The target was a lipid/polyisoprenoid-binding YceI-like domain-containing protein from Bacteroidota.

Target sequence: MKFQIAIVLLIFSNFLAKAQSNIQISSADVSFVFVNNDVEGTLEGFTSESVLDFDQIENSKLKGSVNVETISTGNSVRNWSLRRGKYFDVDNFPKINFESSSVRQEGDIITVNGKLTIKDVTKDITFSFERNNKQLVGKTTLYSSDYGINIKSDREKNKVLVKLVFQLK

Starting minibinder sequence: MDPEVAELLDFFVRKDPFLRRKRSSVFGNPDALERMEELLQEQLDSFKEAGDPDLPSDDIIELLEGALAVVRAARAAQ

In silico complex, binder last:
Amino acid sequence: MKFQIAIVLLIFSNFLAKAQSNIQISSADVSFVFVNNDVEGTLEGFTSESVLDFDQIENSKLKGSVNVETISTGNSVRNWSLRRGKYFDVDNFPKINFESSSVRQEGDIITVNGKLTIKDVTKDITFSFERNNKQLVGKTTLYSSDYGINIKSDREKNKVLVKLVFQLK
Amino acid sequence: MDPEVAELLDFFVRKDPFLRRKRSSVFGNPDALERMEELLQEQLDSFKEAGDPDLPSDDIIELLEGALAVVRAARAAQ
Repeated sequence: MKFQIAIVLLIFSNFLAKAQSNIQISSADVSFVFVNNDVEGTLEGFTSESVLDFDQIENSKLKGSVNVETISTGNSVRNWSLRRGKYFDVDNFPKINFESSSVRQEGDIITVNGKLTIKDVTKDITFSFERNNKQLVGKTTLYSSDYGINIKSDREKNKVLVKLVFQLK
Repeated sequence: MDPEVAELLDFFVRKDPFLRRKRSSVFGNPDALERMEELLQEQLDSFKEAGDPDLPSDDIIELLEGALAVVRAARAAQ
């Protein structure tokens, strides 16, 4: 009887420890660069329903959004113009949303595949993350014209570098 | 008036403390119109000096020129 109780307690203890391995994102810095003219910008209003399992990375889910109305590029007239119906159309599409479909790790690189929605366009995208203690630093490249945000007529001139800096709880 | 030009003028009215105080009377106030012209011209010069005509600034330049023409016409009518 005593031996059976000890076995049950060990199994129960391991189950509780595994439940506590789920890590959440507490905050994010979202920044980007319009490569063609080296225009840097930020987006605020980050919210997340992400759960990260660094013991079983494939069980992780990244899901979050930012408020497009907060777009800041260092010029108030440019910020106003980007919010217009011609570009981000924030009155109709107030948020940029991301939801992961798969998460894998190979060495120090965490690869997150998912769907990014800007305006009414949803596309597959891949983020590459590296963990540094309680930070995840993610990067991707996209083309704003693929989402109907035509800064330039030439697609290559619409290249955007995206950087995410997540703080982990 | 072009609706987008009107939106740009309204943006400057809300952004600038002096123009904000004059809000509904901007086009009847010579000092407010002078201030508006200065702000529009400063931004137009800034976007033209950036050097890349293919920036999102291309349509911004057209809008600023349109807004400036409206303000200048209003000043001439004073």

All structures here were modeled, and the effects on binding are predictions that have not been tested at the bench.

## Positions 8 and 63

Leu8Phe+Leu63Glu was a far poorer predicted binder than the starting design, the first baseline. Both leucines had rested against target Trp80, and the mutant could not be placed reliably on the target. Extra bulk or a charge beside the indole may have been responsible.

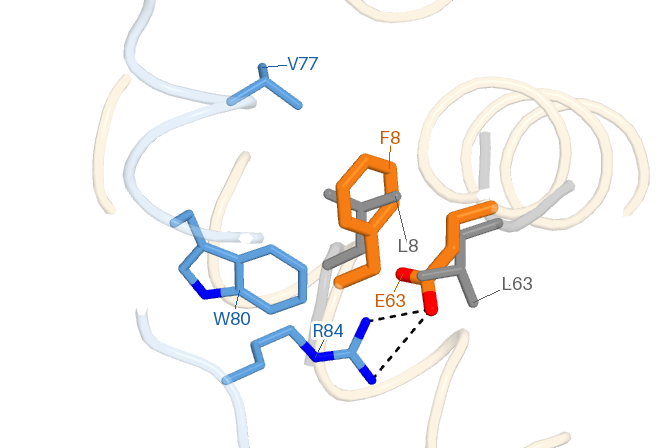
Leu8Phe+Leu63Glu, with old side chains gray, new ones orange, and target Val77, Trp80 and Arg84 blue. Each close-up shows one of several predicted models, with close polar atoms joined by dashes; the discussion ignores those that don't recur across predictions.

## Positions 4 and 47

Glu4Gly+Phe47Asn underperformed the baseline in silico. Glycine gave up a salt bridge to target Arg84, while asparagine only grazed target Asn75, where phenylalanine had covered both it and Val77. Either loss could have mattered, as could glycine's tendency to loosen a helix.

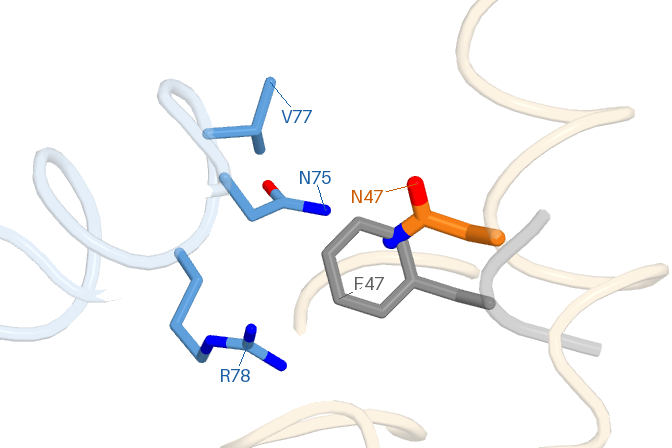
Phe47Asn beside target Asn75, Val77 and Arg78.

## Position 56

Pro56Ile outperformed the starting design in silico and became the baseline. The loop proline had packed only against target Ile151, whereas isoleucine also reached Arg78, Ser81, Leu82 and Tyr87. Its branched side chain probably filled a partly hydrophobic pocket that proline had left open.

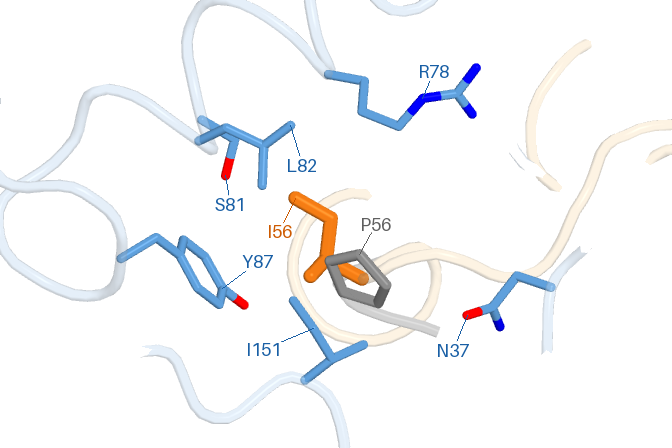
Pro56Ile among target Asn37, Arg78, Ser81, Leu82, Tyr87 and Ile151.

## Position 11

Phe11Asn was much less likely to bind, by the model. In the binder's first helix, phenylalanine had spanned target Ser76, Val77 and Trp80, but asparagine kept only Trp80. A small amide seemed a poor substitute for a ring over this largely nonpolar patch.

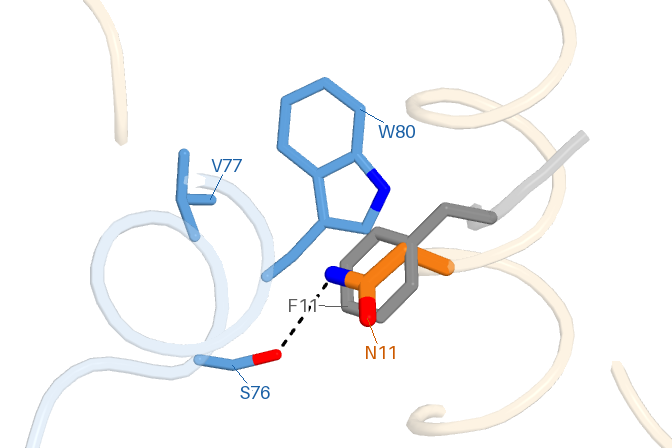
Phe11Asn facing target Ser76, Val77 and Trp80.

## Positions 7 and 54

Glu7Ser+Asp54Gly gave a better predicted binder, and both replacements joined the baseline. Binder residue 7 only brushed target Trp80 before and after, while residue 54 lost a backbone hydrogen bond to target Asn37. These contacts did not explain the gain, though glycine may have relaxed the loop.

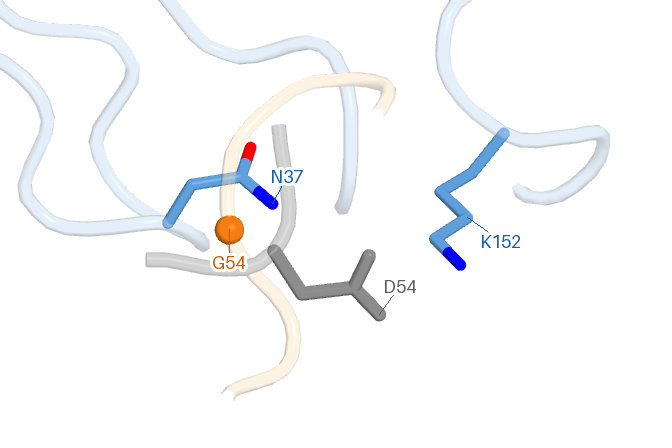
Asp54Gly near target Asn37 and Lys152.

## Positions 15 and 47

In silico, Lys15Ile+Phe47Ser underperformed. Either side chain at binder position 15 scarcely reached target Ser76, but serine at 47 lost the ring's packing against target Asn75 and Val77. That loss was the likelier cause, although neither replacement was tried alone.

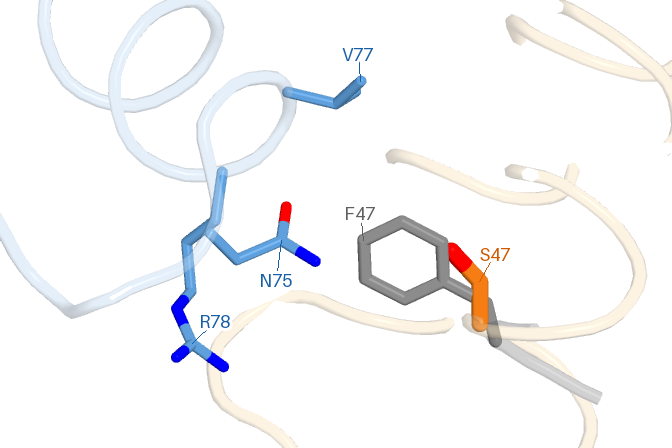
Phe47Ser beside target Asn75, Val77 and Arg78.

## Position 56

Ile56Leu performed about as well in silico, and the baseline kept isoleucine. Leucine retained target Ser81, Leu82, Tyr87 and Ile151 but not Arg78, suggesting that the pocket tolerated different branching in an aliphatic side chain of the same size.

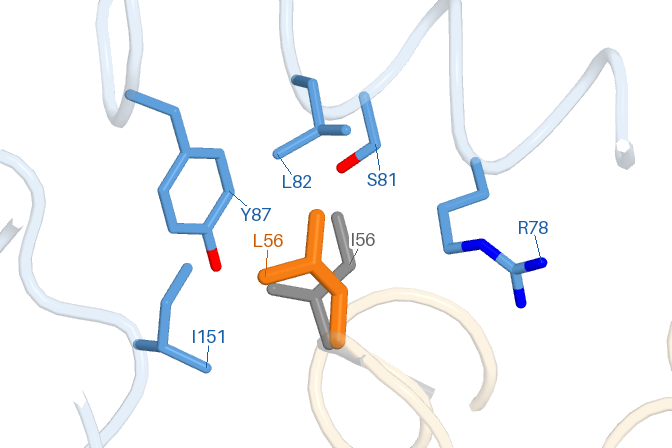
Ile56Leu among target Arg78, Ser81, Leu82, Tyr87 and Ile151.

## Position 53

By the model, Pro53Ser was more likely to bind, and it was carried forward. Proline's backbone hydrogen bond to target Asn37 gave way to glancing contacts from serine. However, binder Asp52 gained a backbone hydrogen bond to Asn37 and a salt bridge to target Lys152, and binder Phe47 reached target Arg78. Removing the rigid proline probably let its neighbors settle more favorably.

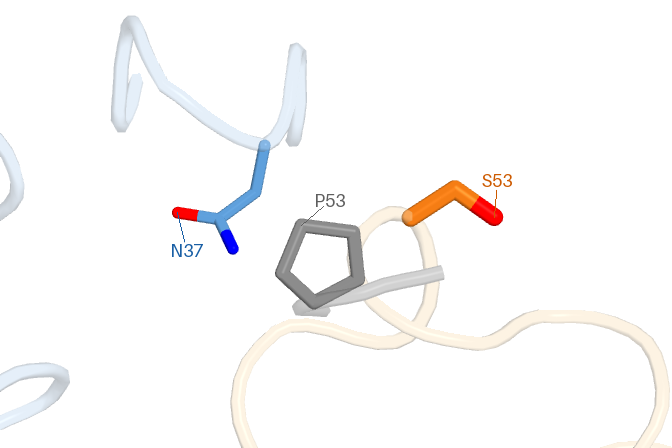
Pro53Ser near target Asn37, with the old binder superimposed on the new pose.

## Positions 11 and 52

Phe11Tyr+Asp52Leu was a poorer predicted binder. Tyrosine preserved the ring's packing and added hydrogen bonding to target Ser76, but leucine lost aspartate's links to target Asn37 and Lys152. The loop's loss may have outweighed any benefit from the hydroxyl, whose own effect remained unknown.

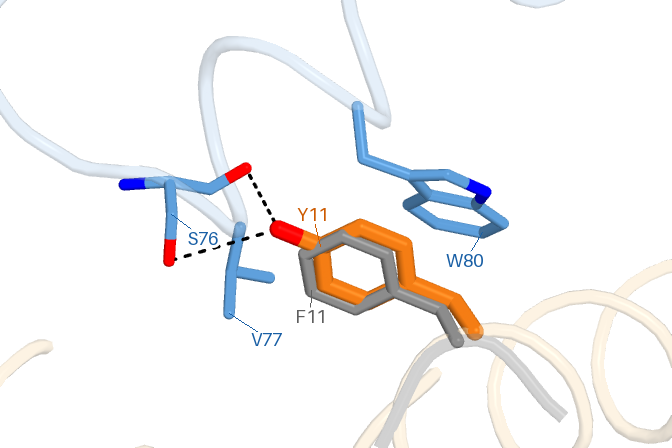
Phe11Tyr against target Ser76, Val77 and Trp80.

## Position 11

Phe11Asn, tried on the updated baseline, again underperformed by a wide margin in silico. Asparagine stayed against target Trp80 and hydrogen-bonded to the backbone of Ser76, but lost the packing on Ser76 and Val77. The polar bond apparently could not make up for the missing aromatic surface.

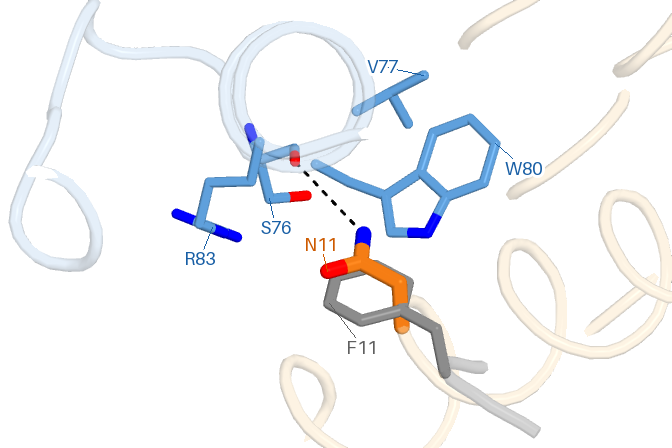
Phe11Asn with target Ser76, Val77, Trp80 and Arg83.

## Positions 4 and 47

The model rated Glu4Trp+Phe47Trp less likely to bind. Binder residue 4 traded its salt bridge to target Arg84 for packing on that residue and Trp80. Trp47 kept phenylalanine's partners, but binder Gln43 lost its hold on target Asn75 and Val77. The missing charge or crowding by the larger ring could each have contributed.

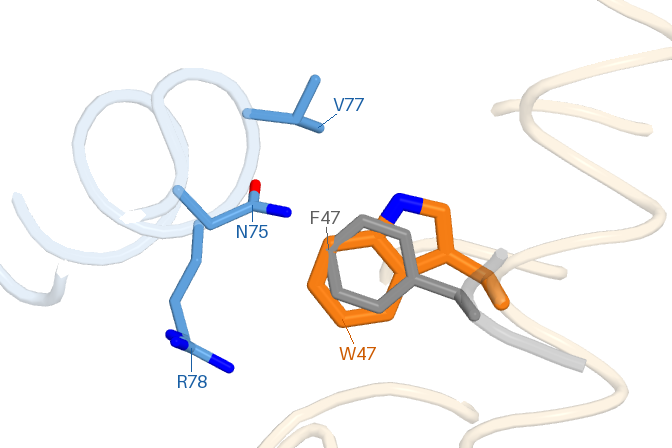
Phe47Trp against target Asn75, Val77 and Arg78.

## Position 15

Lys15Asn left predicted binding essentially unchanged and was not retained. Lysine had leaned on target Ser76, whereas asparagine found no consistent partner, so this contact appeared dispensable.

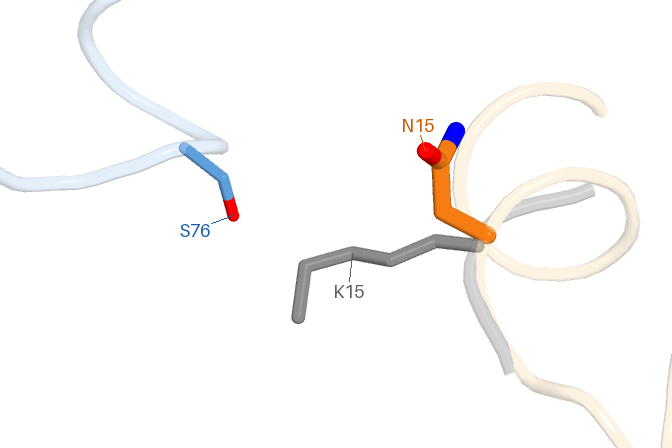
Lys15Asn near target Ser76.

## Position 59

Asp59Pro was about as likely to bind, by the model, and the baseline kept aspartate. The aspartate had formed salt bridges to target Arg84 and Lys86 and a hydrogen bond to Tyr87, while proline merely skimmed the latter two. The contacts did not account for this tolerance, though polar bonds often repay little more than the cost of shedding water.

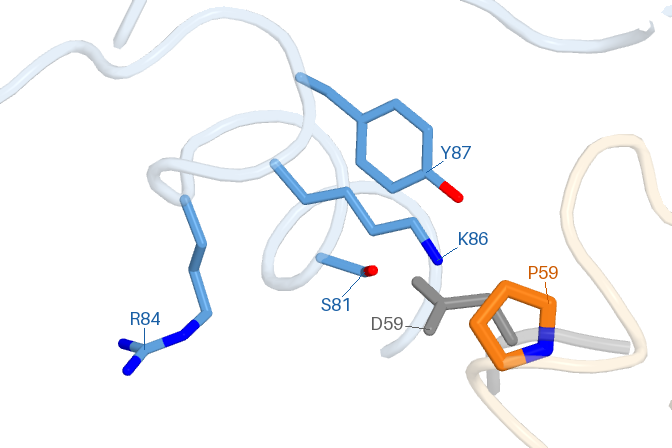
Asp59Pro beside target Ser81, Arg84, Lys86 and Tyr87.

## Position 54

The reversion Gly54Asp underperformed in silico. Glycine's backbone hydrogen bond to target Arg78 was replaced by one to Asn37 and a salt bridge to Arg78. Meanwhile, binder Asp52 lost its bridge to target Lys152, and binder Gln43 and Phe47 also shed contacts. This mutant isolated a preference for glycine, perhaps because its flexibility suited the surrounding interactions.

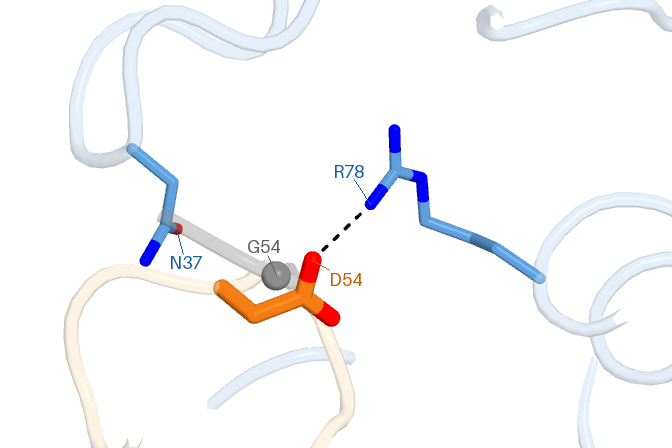
Gly54Asp with target Asn37 and Arg78.

## Position 8

Leu8Ile made a far poorer predicted binder. Both isomers packed against target Trp80, so the local contact offered no explanation. Binder Phe47, Leu55 and Ile56 each lost some packing, hinting that a beta-branched residue in the first helix altered how the whole binder sat.

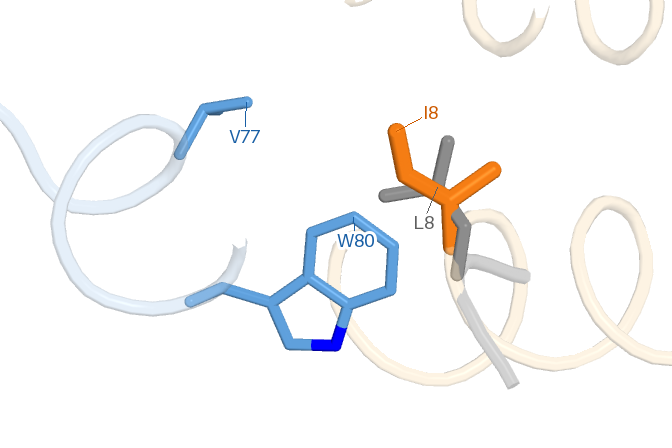
Leu8Ile facing target Val77 and Trp80.

## Positions 12 and 43

Phe12Tyr+Gln43Met greatly underperformed in silico. Both positions still lay against target Val77, but methionine could not keep glutamine's hydrogen bond to target Asn75. That loss, or a hydroxyl introduced into nonpolar surroundings, might explain the result; the mutant did not separate them.

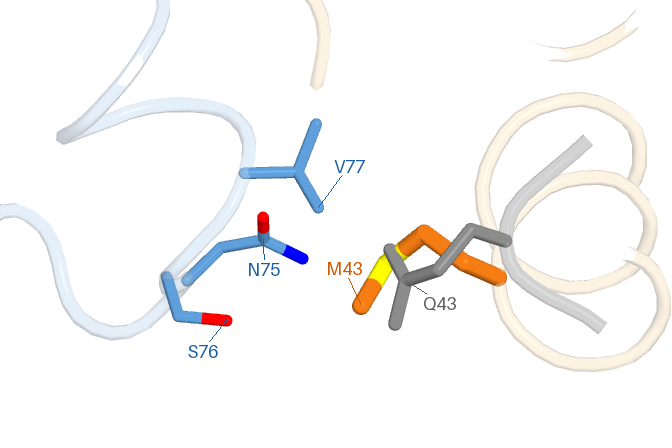
Gln43Met beside target Asn75, Ser76 and Val77.

## Position 56

Ile56Trp was far less likely to bind, by the model. The indole reached target Phe34 and Val39 but abandoned Ser81 and Tyr87. Binder Leu55 lost target Phe34, and binder Gly54 lost its bond to target Arg78, suggesting that tryptophan was too large to fit without disturbing the loop.

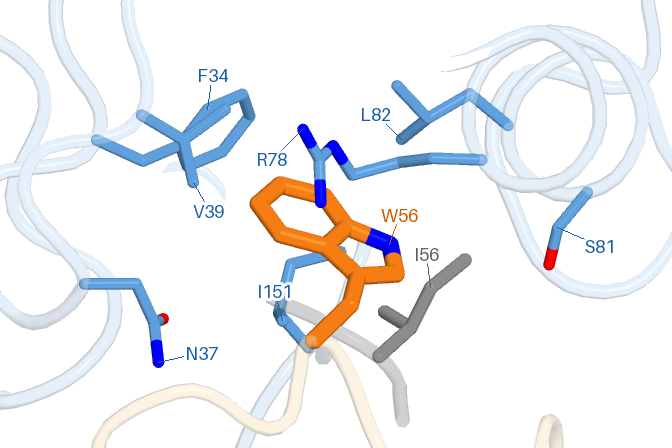
Ile56Trp among target Phe34, Asn37, Val39, Arg78, Ser81, Leu82 and Ile151.

## The final design and the target's preferences

The best design carried Glu7Ser+Pro53Ser+Asp54Gly+Pro56Ile. It was a far better predicted binder than the start, with a confidently modeled interface.

Final sequence: MDPEVASLLDFFVRKDPFLRRKRSSVFGNPDALERMEELLQEQLDSFKEAGDSGLISDDIIELLEGALAVVRAARAAQ

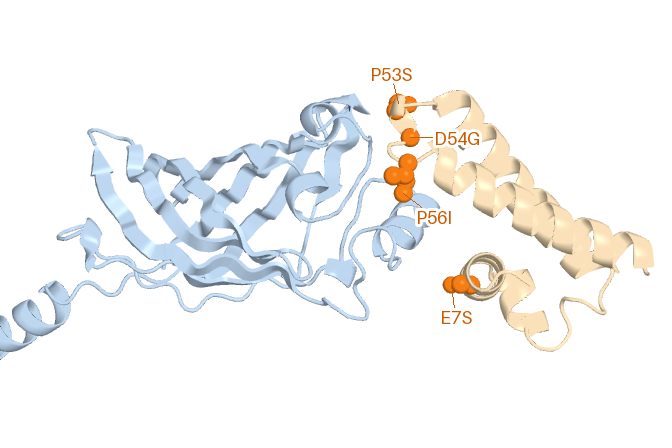
The final complex, with the target pale blue, the binder pale orange and side chains that differ from the start as orange spheres.

The predictions favored a closely fitted hydrophobic face over target Val77 and Trp80, supplied by binder Leu8, Phe11, Phe12, Phe47 and Leu63. In the binder's loop, they favored isoleucine or leucine at 56, seated with Leu55 against target Leu82 and Ile151, and preceded by serine at 53 and glycine at 54.

Around this core, the favored design kept acidic side chains at 4 and 52 for target Arg84 and Lys152, and glutamine at 43 for target Asn75. Like positions 12, 47 and 63, these were changed only in double mutants, so their individual worth remained uncertain. Binder Lys15 and Asp59 each tolerated the one replacement tried.

The predictions argued against asparagine at 11, isoleucine at 8, aspartate at 54 and tryptophan at 56, and more tentatively against small polar residues at 47. Overall, they favored matching the shape of the target's nonpolar surface over adding bulk or an isolated polar bond.